Scientist: A lysine just past a helix stands out at this site, with the nanobody's CDR3 loop curled around it. The target is a KTSC domain-containing protein from Burkholderiales.

Its sequence is: MPKTYAAPAAFSTKPYVAIPTTPVESHQVAAIGYDAERRTLEVTFTRSPGHIYQYPNVAPEVHTAFMAAESKGKYFGEHIKPLAFDKFPAPVAA

The starting nanobody is: EVQLVESGGGLVQPGGSLTLSCAASGSTLSGYFMAWYRQAPGKKRELVAGITSGGGTHYMDSVKGRFTISRDNAKNSVYLQMNSLRAEDTAVYYCAAFDAVDVLADFYWGQGTLVTVSS

Folding the sequences together gives this model.
Amino acid sequence: MPKTYAAPAAFSTKPYVAIPTTPVESHQVAAIGYDAERRTLEVTFTRSPGHIYQYPNVAPEVHTAFMAAESKGKYFGEHIKPLAFDKFPAPVAA
Amino acid sequence: EVQLVESGGGLVQPGGSLTLSCAASGSTLSGYFMAWYRQAPGKKRELVAGITSGGGTHYMDSVKGRFTISRDNAKNSVYLQMNSLRAEDTAVYYCAAFDAVDVLADFYWGQGTLVTVSS
């Protein structure tokens, strides 16, 4: 398994479990959703519209702060981006 | 472009301490998020600790109170002080850096330094 240098993240082999999202006002973040039972945050990005990112093990306080942040992009980069995630293709085909 | 080189790994007994260092070259990292990740055999790479460009710190729950991340922008370096080490801390530790302003920017990774906690 490669480990030493940056590579684009591959799509997860796990089954996708959908999380409803809400569009947000941001140049970089398109929508945010949260599943409190699974403690999983879902994020989509304006410059990657076919890709869904799910972050397991995210506290509800982080979701609340993310939704309240003045800059969603800055909050994401500082608090969410370092976290492990699963990436899925969007279920909608054009 | 940025190159990251980790050092300070080794064999240590449970309860012991180690300091990991990560030196960056090729560009200044004062504006970047810096982090330590680790990967144990057979497990996925996981975030251990992160530090924002402004000095805000983040830790995984299992290391809070035992590990401290710090940065020295003048030396273009980041450090991980690991205290009260346990067998489950055994892993290859990787230094990472990324531009937090661009949500899609790729990570820079070091080659890793091995930490073994064993009697």
């Amino acid at each position: 398994m490669p480990k030493t240098y940056a590579a684009p993240a591959a799509f997860s082999t796990k089954p996708y479990v959908a999380i409803p999202t809400t569009p947000v006002e941001s140049h970089q973040v398109a929508a945010i959703g949260y599943d409190a039972e699974r403690r999983t945050l879902e994020v989509t990005f304006t410059r990657s519209p076919g890709h869904i990112y799910q972050y397991p093990n995210v506290a509800p306080e982080v979701h609340t702060a993310f939704m309240a942040a003045e800059s969603k992009g800055k909050y994401f980069g500082e608090h969410i981006k370092p976290l492990a995630f699963d990436k899925f293709p969007a279920p909608v085909a054009a | 472009e940025v190159q990251l080189v980790e050092s300070g790994g080794g064999l240590v007994q449970p309860g012991g301490s180690l300091t990991l260092s990560c030196a960056a070259s090729g560009s200044t990292l004062s504006g970047y998020f810096m982090a330590w990740y680790r990967q144990a055999p057979g497990k996925k790479r996981e975030l251990v600790a992160g530090i924002t460009s402004g000095g805000g710190t983040h830790y995984m729950d299992s290391v809070k109170g035992r590990f401290t991340i710090s940065r020295d922008n003048a030396k273009n370096s980041v450090y991980l002080q690991m205290n009260s080490l346990r067998a489950e801390d055994t892993a290859v530790y990787y230094c990472a850096a990324f531009d937090a302003v661009d949500v899609l920017a790729d990570f820079y990774w070091g080659q890793g330094t091995l930490v073994t906690v064993s009697s």

Colleague: That is target Lys81, numbering sequentially along each chain rather than by an antibody scheme. All structures and binding outcomes here are computed, not measured. Each mutant is built on, and compared with, the best so far, the working design.

Scientist: Does changing binder phenylalanine 107 to histidine weaken or strengthen the grip?

Colleague: It greatly weakens the predicted grip. Phe107, in CDR3, lies against target Lys81, and the mutant has no reliable placement. A smaller, more polar ring probably covers the lysine's hydrocarbon stem poorly.

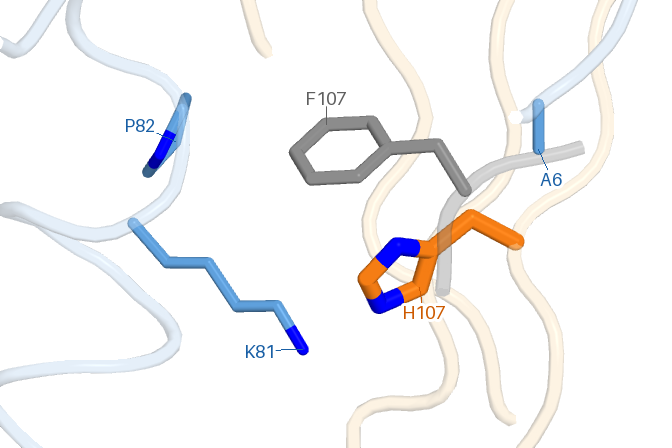
Phenylalanine 107 to histidine, overlaid on the earlier pose, with the old side chain gray, the new orange, and target Ala6, Lys81 and Pro82 blue. Here and below, any dashes link polar atoms that lie close in one sampled model; only those that persist from model to model count as bonds in the text.

Scientist: Is binding enhanced by phenylalanine 33 to isoleucine?

Colleague: No, predicted binding is diminished. Phe33, in CDR1, rests on target Glu78 and Pro82. The mutant's position is uncertain, but a branched side chain may be unable to span both as the ring does.

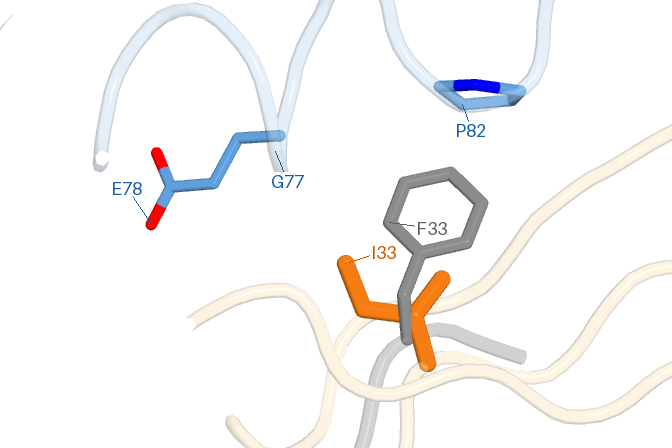
Phenylalanine 33 to isoleucine, near target Gly77, Glu78 and Pro82.

Scientist: Is the interaction likely to be reinforced by threonine 52 to tyrosine with valine 103 to phenylalanine?

Colleague: No, it is predicted to be severely undermined. Thr52, in CDR2, touches target Glu78, while Val103, in CDR3, nestles among target Gln28, Phe45, Gly73 and Phe76. No convincing complex emerges. A ring might overfill that pocket, though either change could be responsible.

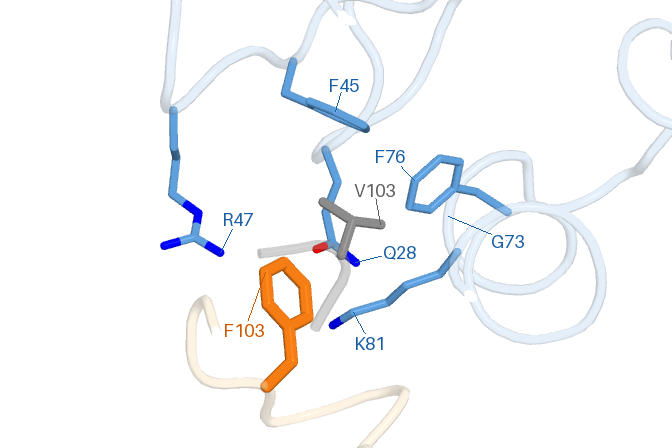
Valine 103 to phenylalanine, overlaid on the earlier pose, among target Gln28, Phe45, Gly73 and Phe76.

Scientist: With valine 101 to aspartate and alanine 105 to proline, does the mutant bind less or more avidly?

Colleague: Far less avidly, in the prediction. These CDR3 residues hydrogen-bond through their backbones, Val101 to target Gln28 and Ala105 to target Lys81. The mutant cannot be placed confidently. Proline lacks an amide hydrogen and may distort the loop, but the aspartate could also hurt.

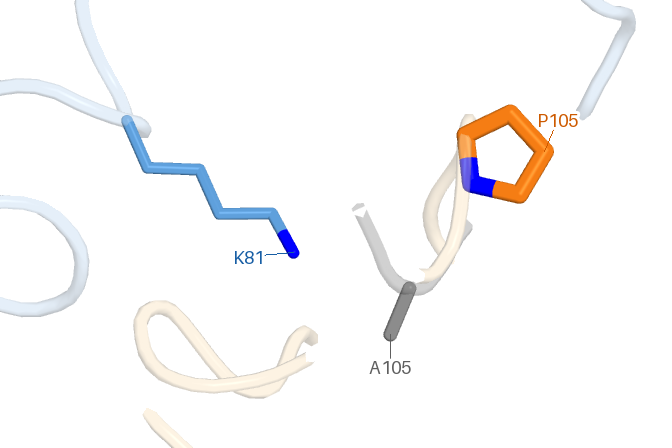
Alanine 105 to proline, overlaid on the earlier pose, beside target Lys81.

Scientist: Does phenylalanine 98 to asparagine loosen or tighten the grip?

Colleague: It loosens the modelled grip. Phe98, in CDR3, covers target Lys81 and Pro82. The asparagine's contacts are uncertain, but a small amide presumably cannot replace that broad nonpolar face.

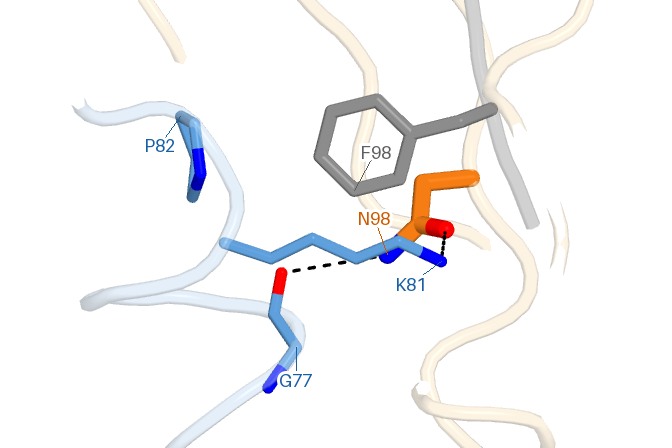
Phenylalanine 98 to asparagine, near target Gly77, Lys81 and Pro82.

Scientist: Do leucine 29 to isoleucine and alanine 105 to serine enhance binding?

Colleague: Yes, predicted binding is greatly enhanced, and both enter the working design. Ser105 keeps the backbone bond to target Lys81 and adds a hydrogen bond from its hydroxyl, although binder Asp102 loses its salt bridge to target Arg47. Position 29, in CDR1, makes no lasting contact either way. Serine is therefore the likelier explanation, but the pair leaves that unproven.

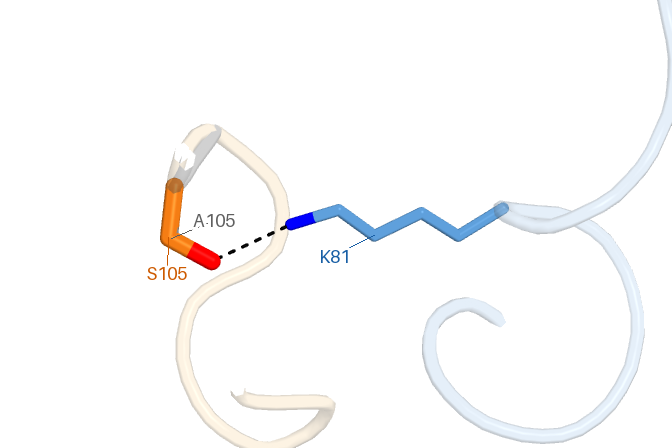
Alanine 105 to serine, beside target Lys81.

Scientist: Is tyrosine 108 to phenylalanine likely to reinforce the interaction?

Colleague: No, it is expected to stay about the same, so Tyr108 remains. This CDR3 residue only grazes target Thr4, and phenylalanine makes no consistent contact, suggesting the hydroxyl matters little. The salt bridge from binder Asp102 to target Arg47 returns without evident benefit.

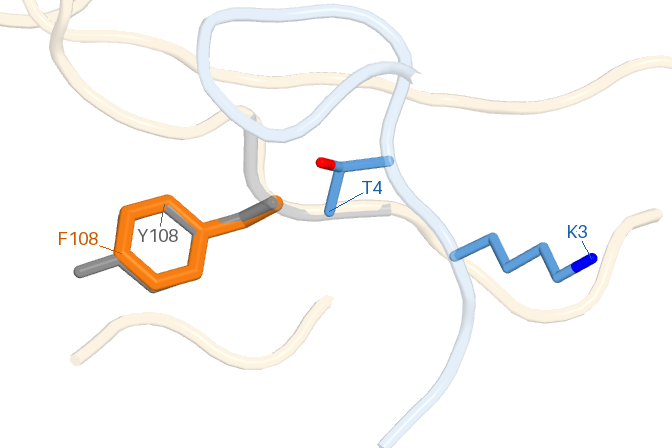
Tyrosine 108 to phenylalanine, near target Lys3 and Thr4.

Scientist: Does phenylalanine 33 to leucine make the nanobody bind less or more avidly?

Colleague: Much less avidly, as modelled. Leucine reaches target Glu78 but misses Pro82, and binder Thr52 loses its contact with Glu78. Binder Asp99 gains a backbone bond to target Lys81 and the Asp102 salt bridge returns, yet these do not compensate. As with isoleucine, the ring's breadth seems to be missed.

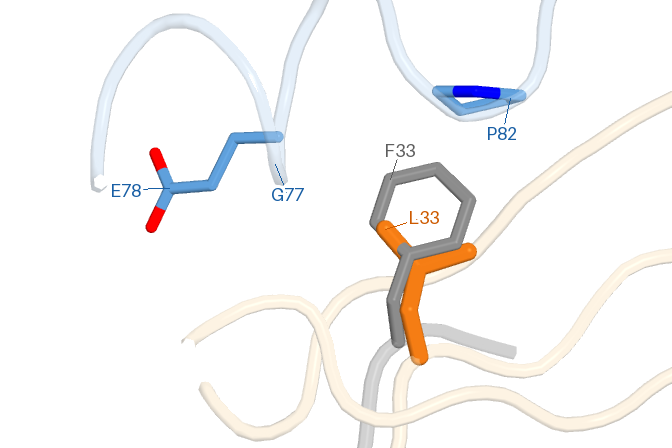
Phenylalanine 33 to leucine, near target Gly77, Glu78 and Pro82.

Scientist: Is the grip weakened or strengthened by histidine 58 to methionine?

Colleague: The computed grip is strengthened, and Met58 is carried forward. His58, in CDR2, touches the target in the starting complex but has no stable contact in the working design. Methionine lies against target His79 and Pro82, plausibly because its flexible, nonpolar chain can settle onto their rings.

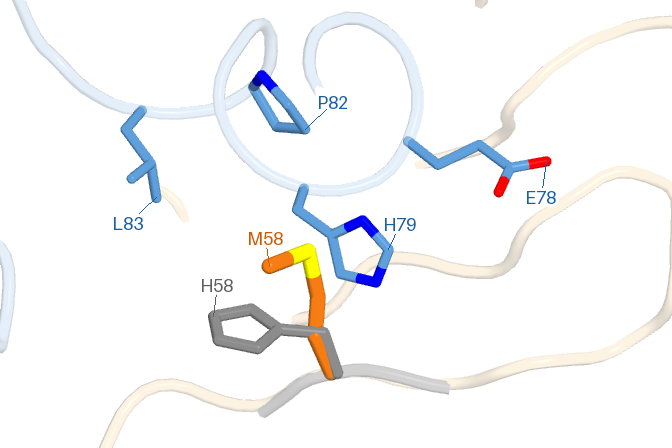
Histidine 58 to methionine, near target Glu78, His79, Pro82 and Leu83.

Scientist: Is binding enhanced by methionine 58 to histidine with serine 105 to proline?

Colleague: No, it is predicted to be sharply diminished. The changes remove the methionine resting on target His79 and Pro82 and the hydroxyl bonded to Lys81, leaving no dependable pose. Both mutants with Pro105 fare badly, which casts suspicion on proline without isolating it.

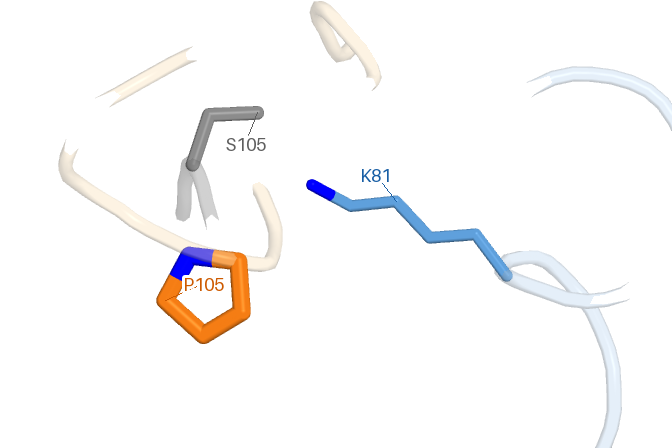
Serine 105 to proline, overlaid on the earlier pose, beside target Lys81.

Scientist: Would phenylalanine 33 to leucine and phenylalanine 107 to leucine reinforce the interaction?

Colleague: No, they greatly undermine the modelled interaction. The rings covering target Glu78, Pro82 and Lys81 are gone, and the new arrangement is uncertain. Leu33 is costly by itself, so this says little about Leu107.

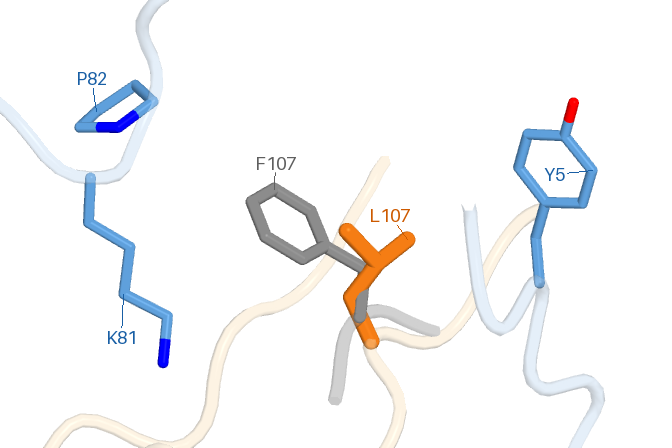
Phenylalanine 107 to leucine, overlaid on the earlier pose, near target Tyr5, Lys81 and Pro82.

Scientist: With serine 105 to glycine and phenylalanine 107 to histidine, is binding less or more avid?

Colleague: Far less avid, by prediction. Both original residues hold target Lys81, by hydrogen bonding and packing respectively, and the mutant has no trustworthy pose. His107 alone is damaging in the starting design, and glycine may also slacken the loop.

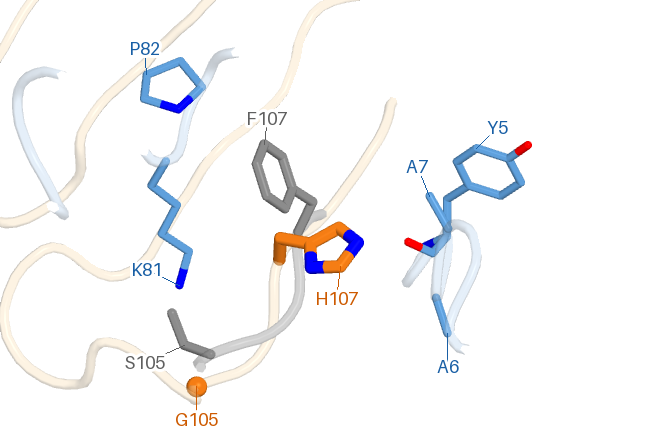
Serine 105 to glycine and phenylalanine 107 to histidine, overlaid on the earlier pose, near target Tyr5, Lys81 and Pro82.

Scientist: Do alanine 100 to threonine and valine 101 to proline weaken or strengthen the grip?

Colleague: They weaken the predicted grip severely. Ala100, in CDR3, sits against target Gly77, and the Val101 backbone bonds to target Gln28. Threonine might crowd the helix, or proline might bend the loop, but the mutant's placement is too doubtful to tell.

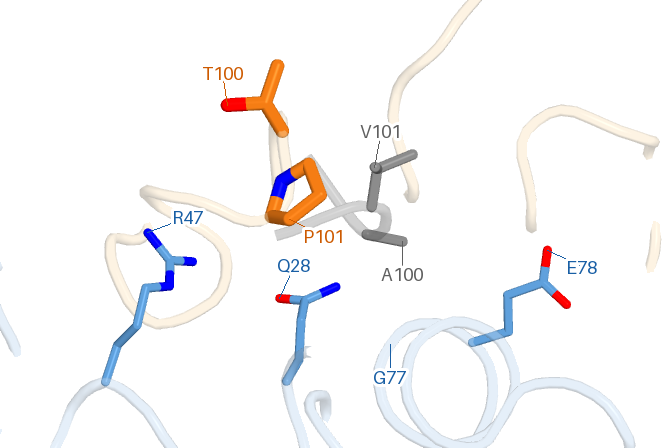
Alanine 100 to threonine and valine 101 to proline, overlaid on the earlier pose, near target Gln28 and Gly77.

Scientist: Does tyrosine 32 to leucine with valine 101 to lysine enhance binding?

Colleague: Yes, computed binding is enhanced, and the working design takes both. Position 32, in CDR1, has no persistent target contact before or after, and Lys101 makes the same backbone bond to target Gln28 as valine. The contacts do not explain this gain.

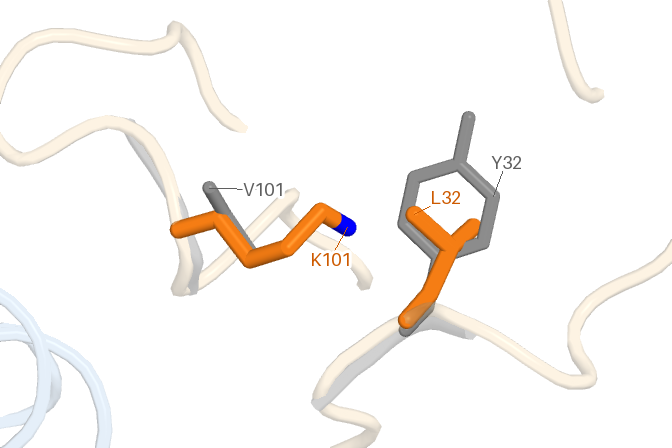
Tyrosine 32 to leucine and valine 101 to lysine, with no target residue close enough to be drawn.

Scientist: Are lysine 101 to valine and serine 105 to alanine likely to reinforce the interaction?

Colleague: No, they are expected to undermine it. The backbone bonds to target Gln28 and Lys81 survive, but the hydroxyl's bond to Lys81 disappears. That fits a useful role for Ser105, though losing Lys101 may contribute.

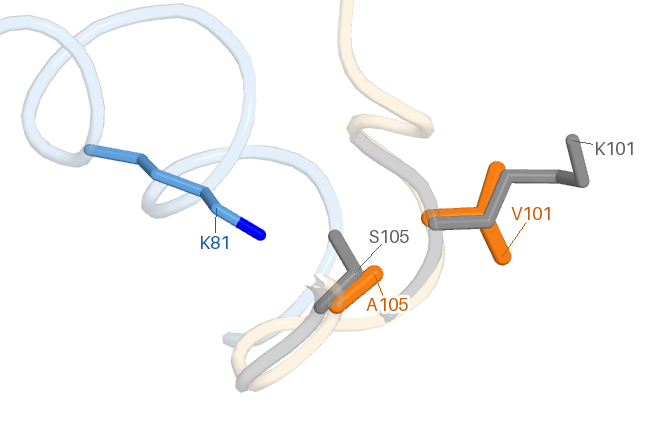
Lysine 101 to valine and serine 105 to alanine, with target Lys81.

Scientist: Does the aspartate 102 to tyrosine mutant bind less or more avidly than the working design?

Colleague: Much less avidly, according to the prediction. Asp102, in CDR3, bonds to target Lys81 through its backbone, and with tyrosine no clear binding mode emerges. The working design already lacks the salt bridge to target Arg47, so aspartate may instead matter for loop shape.

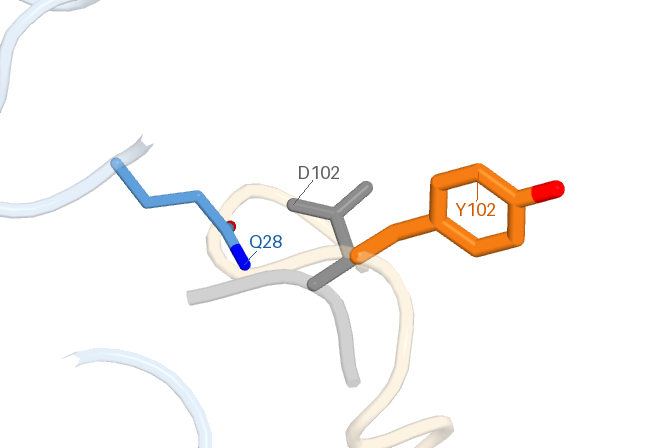
Aspartate 102 to tyrosine, overlaid on the earlier pose, near target Gln28.

Scientist: What do methionine 58 to isoleucine and leucine 104 to tryptophan do to the grip?

Colleague: They weaken it in the model. Ile58 touches target Pro82, as Met58 now does. In CDR3, Leu104 fits against target Phe45, Arg47 and Ser48, whereas tryptophan keeps Arg47 and trades the others for Gln28. It may be too bulky for that spot, although isoleucine could share the blame.

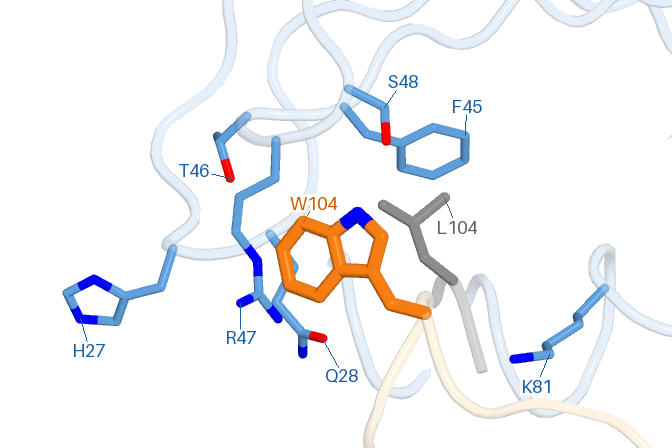
Leucine 104 to tryptophan, near target Gln28, Phe45, Arg47 and Ser48.

Scientist: Is binding enhanced by phenylalanine 98 to aspartate?

Colleague: No, modelled binding is greatly diminished. Aspartate still touches target Lys81 and forms a salt bridge with it, but gives up Pro82, which binder Phe107 now reaches. Binder Val103 also loses its backbone bond to Lys81, and Leu104 its contact with target Ser48. Together with the asparagine result, this suggests nonpolar coverage is worth more here than charge pairing.

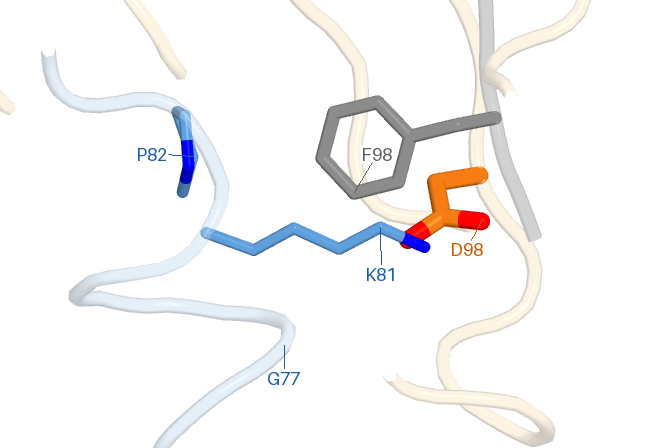
Phenylalanine 98 to aspartate, near target Gly77, Lys81 and Pro82.

Scientist: Would the interaction be reinforced by alanine 100 to serine with aspartate 102 to asparagine?

Colleague: No, it is predicted to be undermined. Ser100 still meets target Gly77, and binder Met58 regains target His79, but Asn102 loses the backbone bond and only brushes target Gln28 and Lys81. Aspartate may again be shaping the loop, though the serine's effect cannot be separated.

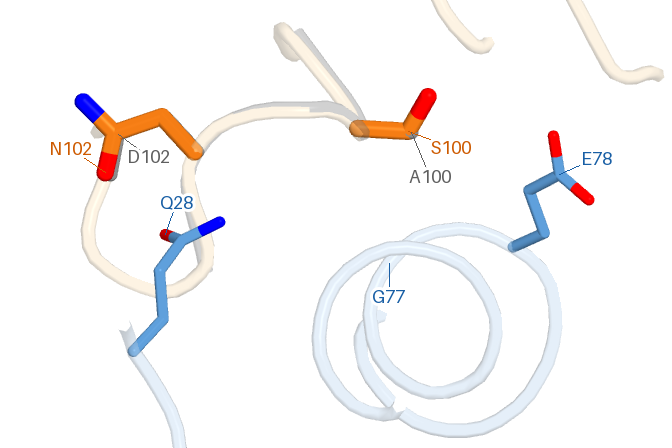
Alanine 100 to serine and aspartate 102 to asparagine, near target Gln28, Gly77 and Glu78.

Scientist: Which design ranks highest overall?

Colleague: The one carrying Ile29, Leu32, Met58, Lys101 and Ser105. It is predicted to bind far better than the start, with a confidently modelled interface.

Its sequence is: EVQLVESGGGLVQPGGSLTLSCAASGSTISGLFMAWYRQAPGKKRELVAGITSGGGTMYMDSVKGRFTISRDNAKNSVYLQMNSLRAEDTAVYYCAAFDAKDVLSDFYWGQGTLVTVSS

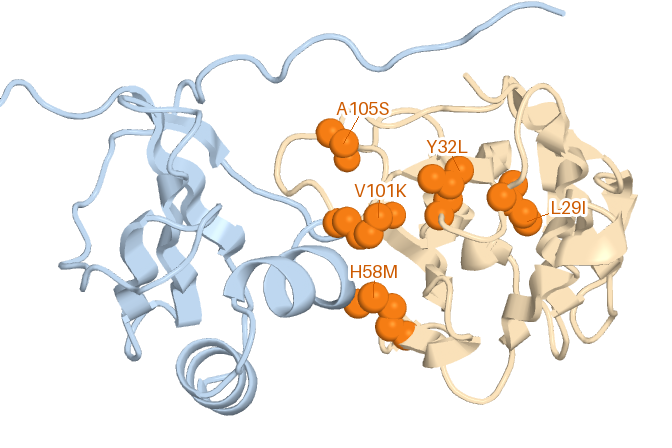
The whole final complex, with the target pale blue, the binder pale orange, and side chains that differ from the start as orange spheres.

Scientist: So what does this target want from a binder?

Colleague: The predictions favor surrounding target Lys81 and Pro82 with nonpolar surface and hydrogen bonds. On the binder, that means phenylalanines at 33, 98 and 107, a flexible methionine at 58, and a CDR3 backbone at 101 to 103 and 105 positioned to bond with target Gln28 and Lys81. Framework Tyr37 and Leu47 also meet target Pro82, though no mutant tests them.

Paired changes give more tentative support to a small hydroxyl at 105, alanine at 100, and modest aliphatic residues at 103 and 104 against target Phe45. Leu32 with Lys101 is favored for reasons that remain unclear, and Asp102 seems worth keeping even without its salt bridge.

The predictions argue against shrinking those phenylalanines or making them polar, even to gain a salt bridge, and, less certainly, against proline at 101 or 105 and bulky rings at 102 to 104.